Biochemist: The target is the RNA chaperone Hfq from Desulfomonile tiedjei: MPKTHFNIQDQFLNQVRKARIEVEVLLLSGDSIKGYVRSFDSFCIIIEDHDDIKLVYKHALSLIRAAEPGAKIPGLV

The starting binder is an antibody Fv: VH: QVQLVQSGAEVKKPGASVKVSCKASGYTFTAYYIHWVRQAPGQGLEWIGKIRPEDGKAHFNQKFEDRATLTVDRSTSTVYMELSSLRSEDTAVYYCAKLPTGDLDYWGQGTTVTVSS VL: DIQMTQSPSSLSASVGDRVTITCRTSGNDDDPVAWYQQKPGKAPKLLIYNNKYLADAVPSRFSGSGSGTDYTLTISSLQPEDFATYYCQHRELSVYTFGGGTKVEIK

Modelled complex:
């Protein structure tokens, strides 16, 4: 087990960002958005889809998944 | 099983347009991009663009942005690639493909487009 | 758009040889690279995805490596069925780019 601050959220977000995996973000409102994780911090995620850039607040989302079912996300343990 | 079946060969004159179809089956059509790739005789692979069938959003290689159009008919699970203002250098085999970010790819059989005077 | 410079454009090798093919990108560092094999008259087939992971049913003699702008495909011991053309492919968000290809021939 790592001694550092293991953060499942950061691990997931980093892996989809590095592998350039398009994600679908489901909001608590029931809406969804698709795009690529450009960057994130403790509170927010920047999602980019072509020219459309959105700042998503982590507290307003339900889940994040690969936009294409069965996408392989390398490096997840 | 996943299948991508393309329309038949086309012979066109310079300046005309060609529209190639790609009918998908065996998977959830709207969930995956369909890509178009061409290969001129004796040449390498050239990516043309891709389309997201769910909303019809397309992305293109800059080289083709002015001449290529990708469309989708969700009711028939079919994608269309149209290339306008054809030139002799557009003579190629055109493939549609399902190119996921994972470990499996699927390709259509290819459509030969010949542009000649 | 991203450019992929693939080298060599062709090579001759014998069964059992170690073959190395390289690609260099002009794009962003650490963007995913894939490798495809194509035999005459056939559609391409995925070999390697995300730089180094073997695609389904690909023999372990194939391997990929690299990071930043430089990537390699290696065939550790060339087999008769490996004589084909190989393409690298860079993926940046919404844009895909193929290298020029490397034809691997007998001799």
């Amino acid at each position: 087990m790592p001694k550092t601050h293991f953060n499942i959220q950061d691990q997931f977000l980093n892996q989809v960002r590095k592998a350039r995996i398009e994600v679908e973000v489901l909001l608590l409102s029931g809406d969804s958005i698709k795009g690529y994780v450009r960057s994130f911090d403790s509170f927010c995620i920047i999602i980019e889809d072509h020219d459309d850039i959105k700042l998503v607040y982590k507290h307003a989302l339900s889940l994040i998944r690969a936009a294409e079912p069965g996408a392989k996300i390398p490096g997840l343990v | 099983q996943v299948q991508l079946v393309q329309s038949g060969a086309e012979v066109k004159k310079p300046g005309a347009s060609v529209k190639v179809s790609c009918k998908a089956s065996g998977y959830t059509f709207t969930a995956y991009y369909i890509h178009w790739v061409r290969q001129a005789p004796g040449q390498g692979l050239e990516w043309i663009g891709k389309i997201r069938p769910e909303d019809g959003k397309a992305h293109f290689n800059q080289k083709f942005e002015d001449r290529a159009t990708l469309t989708v008919d969700r009711s028939t699970s079919t994608v269309y690639m149209e290339l306008s203002s054809l030139r002799s250098e557009d003579t190629a085999v055109y493939y549609c493909a399902k190119l996921p970010t994972g470990d499996l790819d699927y390709w259509g059989q290819g459509t030969t487009v010949t542009v000649s005077s | 758009d991203i450019q992929m410079t693939q080298s060599p454009s062709s090579l001759s090798a014998s069964v059992g040889d170690r073959v190395t093919i390289t690609c260099r990108t002009s794009g962003n560092d650490d963007d995913p690279v894939a490798w495809y094999q194509q035999k005459p008259g056939k559609a391409p087939k995925l070999l390697i995805y995300n730089n180094k992971y073997l695609a389904d049913a690909v023999p372990s003699r194939f391997s990929g490596s690299g990071s930043g702008t430089d990537y390699t495909l290696t065939i550790s011991s060339l087999q008769p069925e490996d004589f084909a053309t190989y393409y690298c492919q860079h993926r940046e968000l919404s844009v895909y780019t193929f290298g020029g290809g490397t034809k691997v021939e007998i001799k």

Where does it sit?

Structural biologist: On a richly charged patch of Hfq, including Ala19, Arg20 and Glu22, strand residues Lys34, Tyr36 and Arg38, Asp49 to Asp51, and Ala67 to Gly75. I label antibody residues heavy or light, numbered sequentially along each chain; unlabelled residues are the target's. Every structure and outcome here is a model's prediction, plausible but untested by experiment.

Biochemist: Does heavy A31D gain or lose predicted affinity relative to the start?

Structural biologist: It is predicted to gain, and becomes the working design. In CDR-H1, the aspartate rests against Pro69 just as the alanine did. It adds a negative charge but no salt bridge, so the contacts leave the gain unexplained.

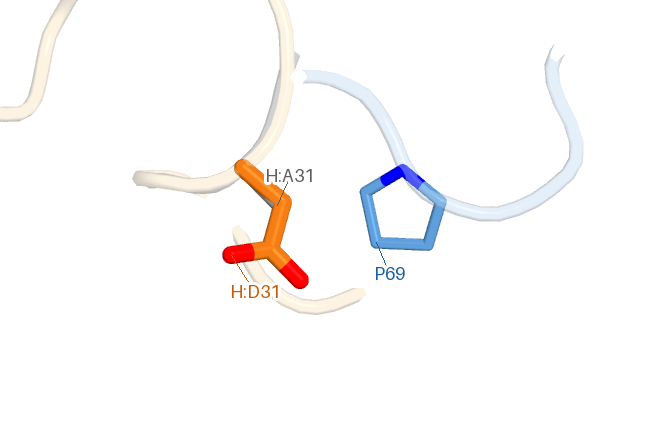
Heavy A31D beside target Pro69, with the old side chain gray, the new one orange and target residues blue. These views use one predicted model apiece and draw its polar contacts as dashes; the discussion ignores those that don't recur across predictions.

Biochemist: Does light V33I leave the target bound more firmly in the model?

Structural biologist: No, about as firmly, so valine stays. Neither side chain at this CDR-L1 position makes lasting contact with Hfq, so the extra carbon probably has little to offer.

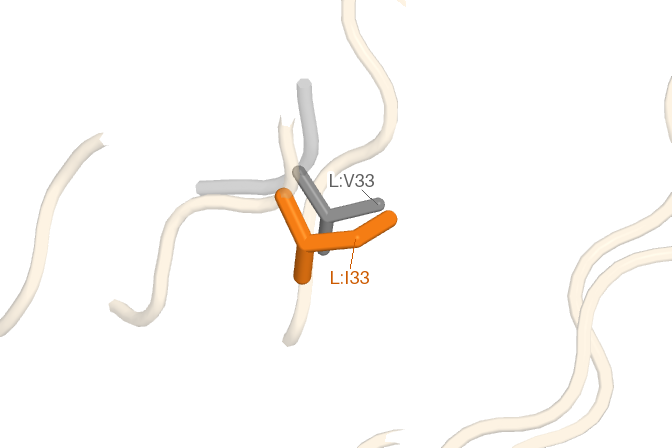
Light V33I, with no target residue close enough to draw.

Biochemist: Is complex formation predicted to be favoured or disfavoured by light D31N?

Structural biologist: Neither, and aspartate remains. Its salt bridge from CDR-L1 to Arg20 becomes a hydrogen bond, suggesting that a neutral polar partner serves this arginine about equally well.

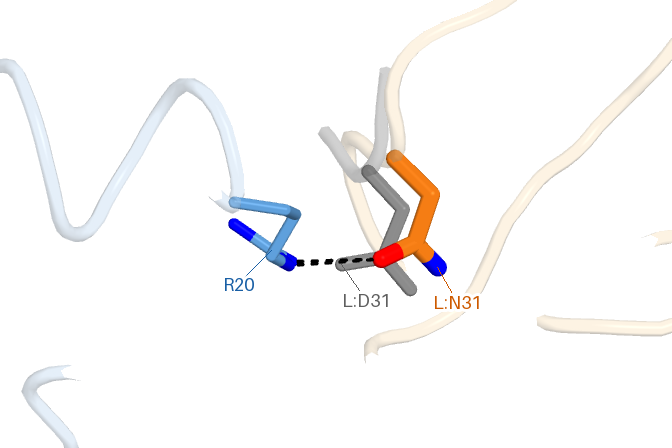
Light D31N beside target Arg20.

Biochemist: If the working design acquires heavy T101S, which way does predicted binding move?

Structural biologist: Probably nowhere, so threonine stays. It only grazes Glu68 and Ala71 from CDR-H3. Serine also brushes Arg20, Ile21 and Lys72, but none of these contacts is substantial.

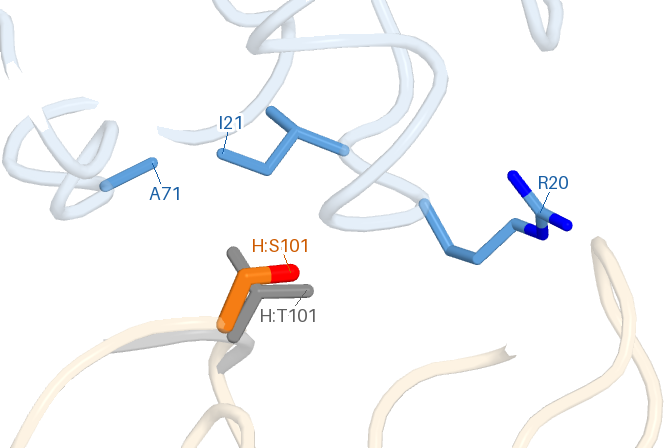
Heavy T101S with target Arg20, Ile21 and Ala71.

Biochemist: Does the light R91N variant lose or gain affinity?

Structural biologist: Neither, by prediction, and it is set aside. The CDR-L3 arginine hydrogen-bonds to the backbone of Ala19 and Arg20, whereas the shorter asparagine simply lies against Arg20. Those bonds appear dispensable.

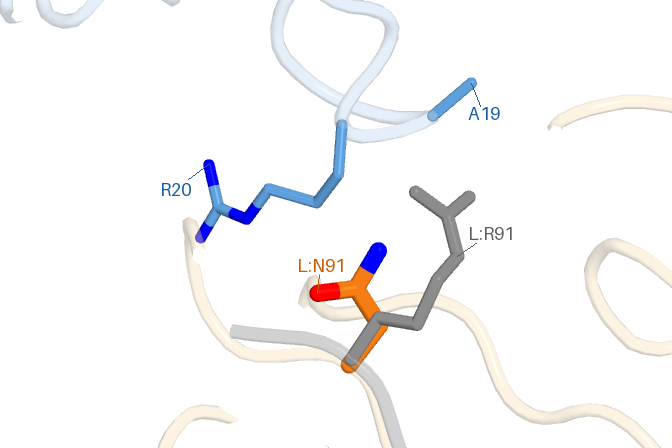
Light R91N with target Ala19 and Arg20.

Biochemist: Do heavy L104N and light L93I together give a firmer modelled hold?

Structural biologist: Yes, firmer, and both are carried forward. Heavy position 104, in CDR-H3, has no stable target contact either way. In CDR-L3, isoleucine keeps leucine's packing against Tyr36 but loses the backbone hydrogen bond to it. Elsewhere, heavy Thr101 meets Ile21 and light Asn50 meets Pro74, while light Arg91 releases the Arg20 backbone. Better packing may contribute, but neither replacement can be credited separately.

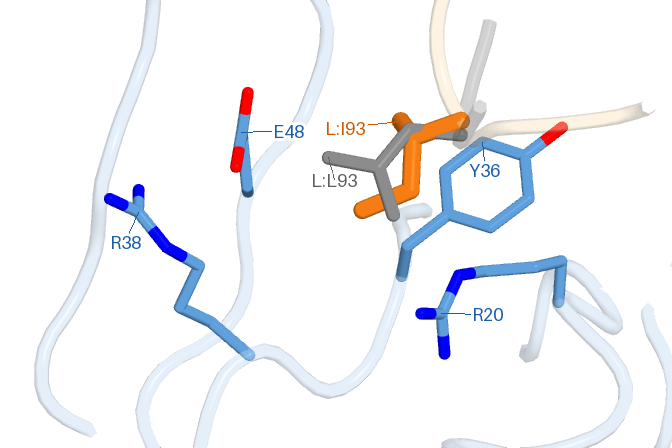
Light L93I among target Arg20, Tyr36, Arg38 and Glu48.

Biochemist: Is the complex favoured or disfavoured by heavy Y32L with light Y49R?

Structural biologist: Strongly disfavoured in the prediction, so both tyrosines stay. The model cannot place this variant reliably, leaving no new contacts to read. Heavy Tyr32, in CDR-H1, lies against Glu68 and Pro69 and hydrogen-bonds to the Pro69 backbone, which leucine's side chain cannot do. Light Tyr49, in the framework, skims Lys72, which an arginine might repel. Either change could be responsible.

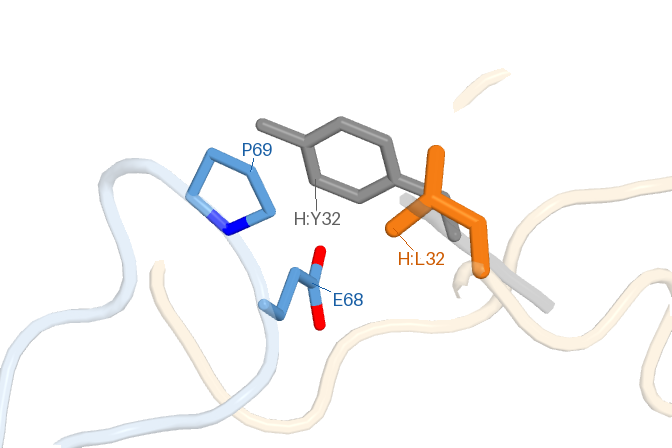
Heavy Y32L with target Glu68 and Pro69.

Biochemist: Suppose the working design takes heavy H59K. Where does binding go?

Structural biologist: Upward, the model suggests, and lysine is adopted. The CDR-H2 histidine packs against and hydrogen-bonds to His50; lysine makes only glancing contact with His50 and Asp51. Meanwhile, heavy Tyr33 gains packing on His50 and heavy Asp103 forms a salt bridge with Lys72, though heavy Thr101 leaves Ile21. Those gains, and a positive charge near Asp51, may account for the improvement.

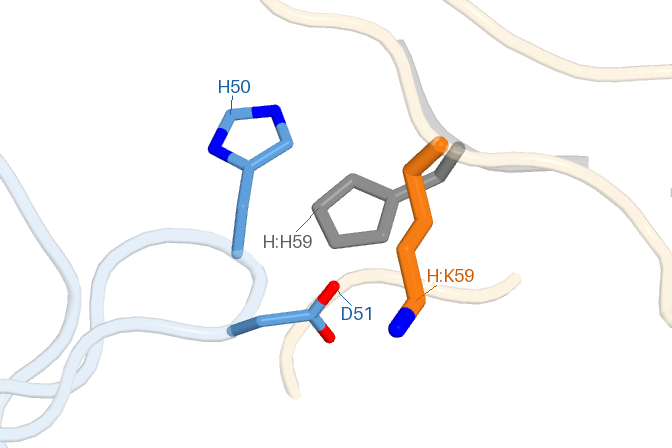
Heavy H59K with target His50 and Asp51.

Biochemist: Does pairing heavy A58V with light E92G cost or add affinity?

Structural biologist: It adds predicted affinity, and both join the working design. Valine in CDR-H2 grazes His50 as alanine did, while glycine in CDR-L3 gives up glutamate's faint contact with Arg20. Light Asp31 now packs against Arg20, and an unfavourable approach of heavy Asp55 to Asp49 disappears. However, hydrogen bonds from heavy Lys50 to Tyr36 and from light Arg91 to the Ala19 backbone go too. The benefit may be indirect, and I cannot assign it to one replacement.

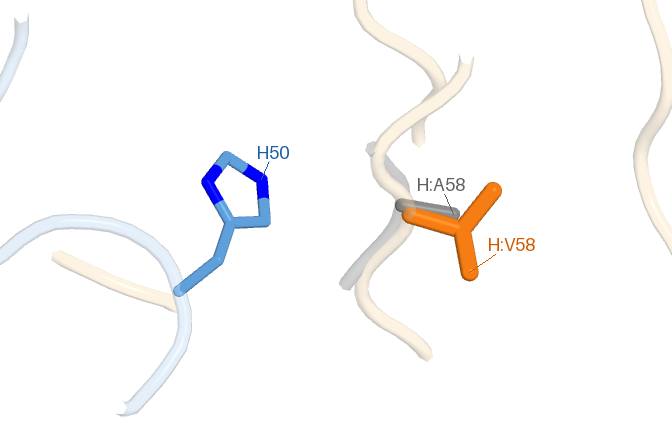
Heavy A58V beside target His50.

Biochemist: Is Hfq held more firmly with light N51T?

Structural biologist: No, the predicted hold is much the same, so the working design is unchanged. Neither residue engages the target from this CDR-L2 position. Heavy Asp55 moves back near Asp49, without evident cost.

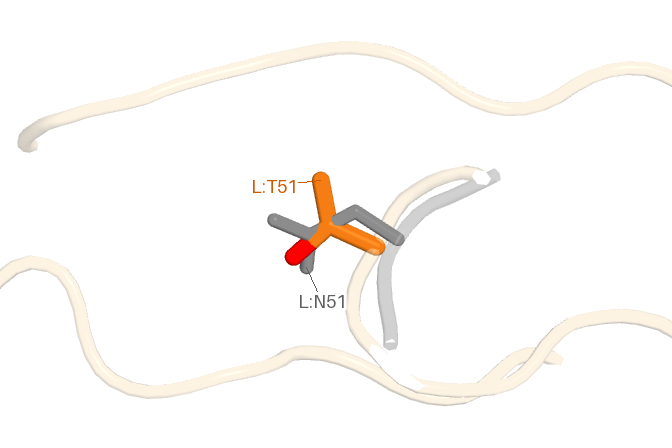
Light N51T, with no target residue near enough to show.

Biochemist: Does heavy L99S combined with light N51T favour or disfavour the complex?

Structural biologist: It favours it in the model, and both are kept. The CDR-H3 leucine has no lasting target contact, but serine's hydroxyl hydrogen-bonds to Glu68. The backbone bond to Glu68 passes from heavy Thr101 to heavy Tyr33, and heavy Lys50 regains Tyr36. Against that, light Asp31 loses its packing on Arg20, and heavy Asp55 again nears Asp49. Light Thr51 still makes no steady contact and is neutral alone, so serine is the likely source of the gain.

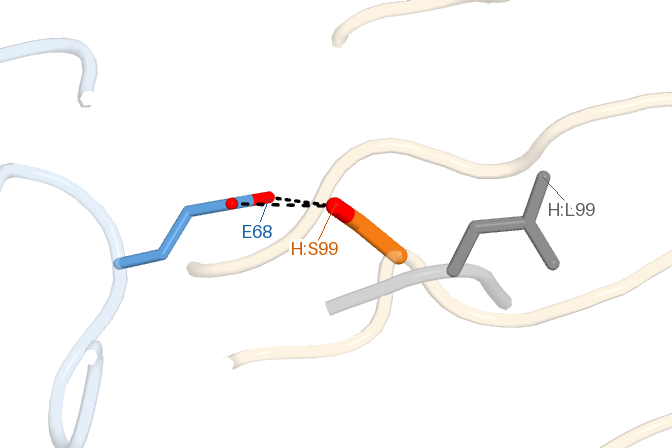
Heavy L99S beside target Glu68.

Biochemist: If heavy Y33N and light Y96L are introduced, which direction does binding take?

Structural biologist: Downward, by prediction, so neither is retained. Asparagine in CDR-H1 preserves the hydrogen bonds to Glu22 and Glu68 but loses the ring's packing against Glu22 and His50. Leucine in CDR-L3 drops a marginal contact with Tyr36, while light Ile93 picks up Glu48. Lost aromatic surface is a plausible cause, though the replacements are not separated.

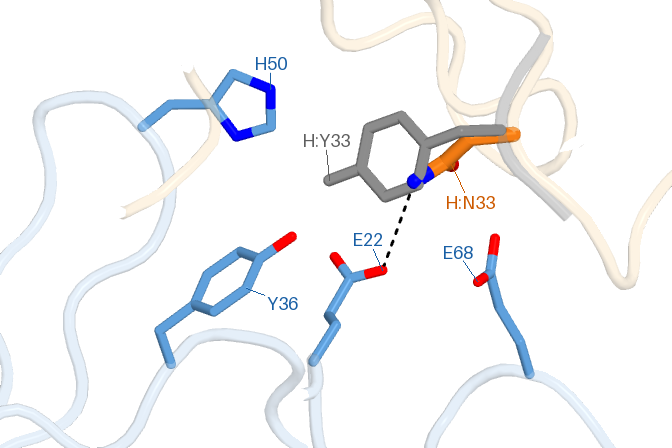
Heavy Y33N with target Glu22, Tyr36, His50 and Glu68.

Biochemist: Is affinity gained or lost with heavy K57E plus heavy T101S?

Structural biologist: A great deal of predicted affinity is lost, and the variant is dropped. The CDR-H2 lysine forms a salt bridge with Asp49 and lies against His50. Glutamate pairs with Lys34 instead, and the pose shifts: heavy Asp31 and heavy Tyr32 engage Gly70, and that tyrosine loses its grip on Glu68 and Pro69. Serine, like threonine, only brushes Gly70 to Lys72, and it is neutral alone in the earlier variant. I therefore suspect the charge reversal beside Asp49.

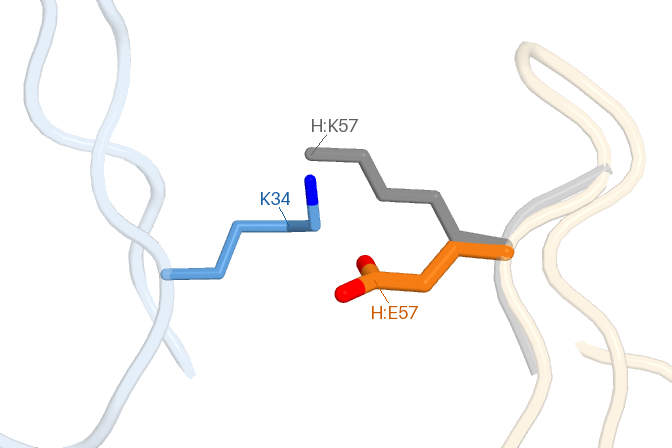
Heavy K57E with target Lys34, the old binder laid onto the new pose.

Biochemist: Do light Y53F and light G92W leave the target more firmly bound?

Structural biologist: No, far less firmly in the model, so neither is taken up. Phenylalanine in CDR-L2 covers Pro74 as tyrosine does, and tryptophan finds no stable contact where glycine just skims Arg20. Light Arg91 gains contacts with Arg20, and light Ser94 with Tyr36, but heavy Lys59 loses the salt bridge it has by now formed with Asp51. Tryptophan's bulk might disturb CDR-L3, or the missing hydroxyl might matter; the contacts do not explain so large a fall.

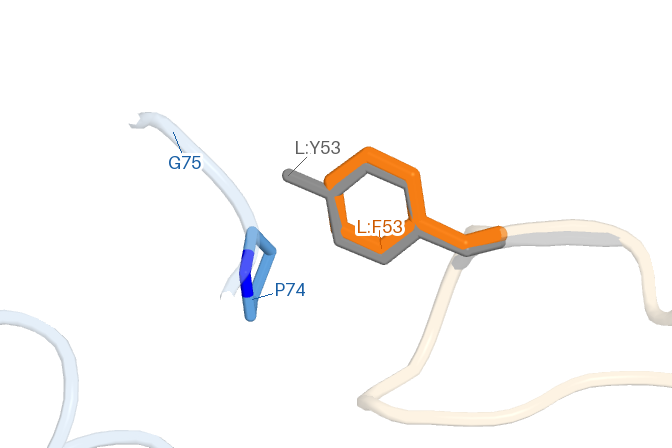
Light Y53F with target Pro74 and Gly75.

Biochemist: Is complex formation helped or hindered by light P32Y?

Structural biologist: Hindered, the model predicts, so proline stays. It sits against Ala19 and Arg20, whereas tyrosine keeps Ala19 and trades Arg20 for Lys18 and Pro74. Light Asn50 also meets Pro74, but light Ile93 leaves Arg38 and the bridge from heavy Lys59 to Asp51 breaks. The compact proline probably seats CDR-L1 better.

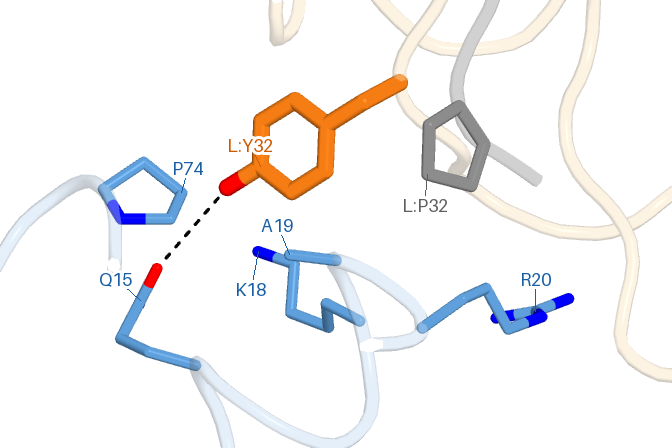
Light P32Y with target Gln15, Lys18, Ala19, Arg20 and Pro74.

Biochemist: Which design comes out best overall?

Structural biologist: The one carrying heavy A31D, A58V, H59K, L99S and L104N, with light N51T, E92G and L93I. It is predicted to bind far better than the start, with a confidently modelled interface.

Its sequence is: VH: QVQLVQSGAEVKKPGASVKVSCKASGYTFTDYYIHWVRQAPGQGLEWIGKIRPEDGKVKFNQKFEDRATLTVDRSTSTVYMELSSLRSEDTAVYYCAKSPTGDNDYWGQGTTVTVSS VL: DIQMTQSPSSLSASVGDRVTITCRTSGNDDDPVAWYQQKPGKAPKLLIYNTKYLADAVPSRFSGSGSGTDYTLTISSLQPEDFATYYCQHRGISVYTFGGGTKVEIK

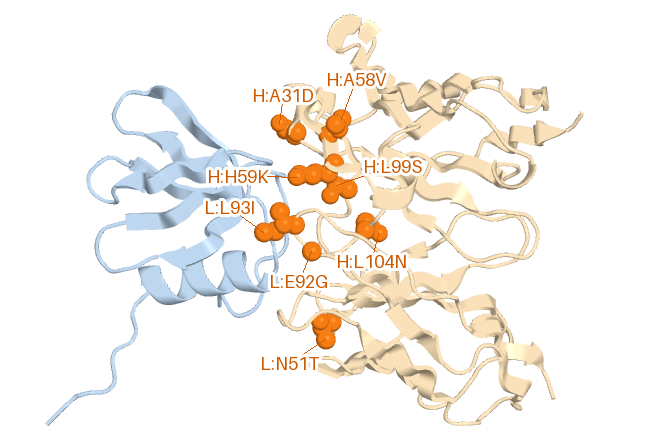
The whole final complex, with the target pale blue, the binder pale orange and side chains that differ from the start as orange spheres.

Biochemist: What does this target want from a binder?

Structural biologist: The predictions favour matched charges around an aromatic centre. In CDR-H2, heavy Arg52, Lys57 and Lys59 meet the acidic Glu22, Asp49 and Asp51. Heavy Glu54, heavy Asp103 and light Asp31 pair with Lys34, Lys72 and Arg20 respectively, though a neutral amide also serves at light 31. Heavy Tyr32 covers Glu68 and Pro69, heavy Tyr33 covers Glu22 and His50, and a small hydroxyl at heavy 99 suits Glu68. Aspartate is preferred to alanine at heavy 31, for unclear reasons.

On the light chain, the model favours compact proline at 32 against Ala19 and Arg20. The best design also has isoleucine at light 93 against Tyr36 and Arg38, and light Tyr49 and Tyr53 on Lys72 and Pro74.

The predictions argue against an acid at heavy 57 and a bulky ring at light 32. With less certainty, because those replacements come in pairs, they also discourage removing the rings at heavy 32 and 33 or placing tryptophan at light 92.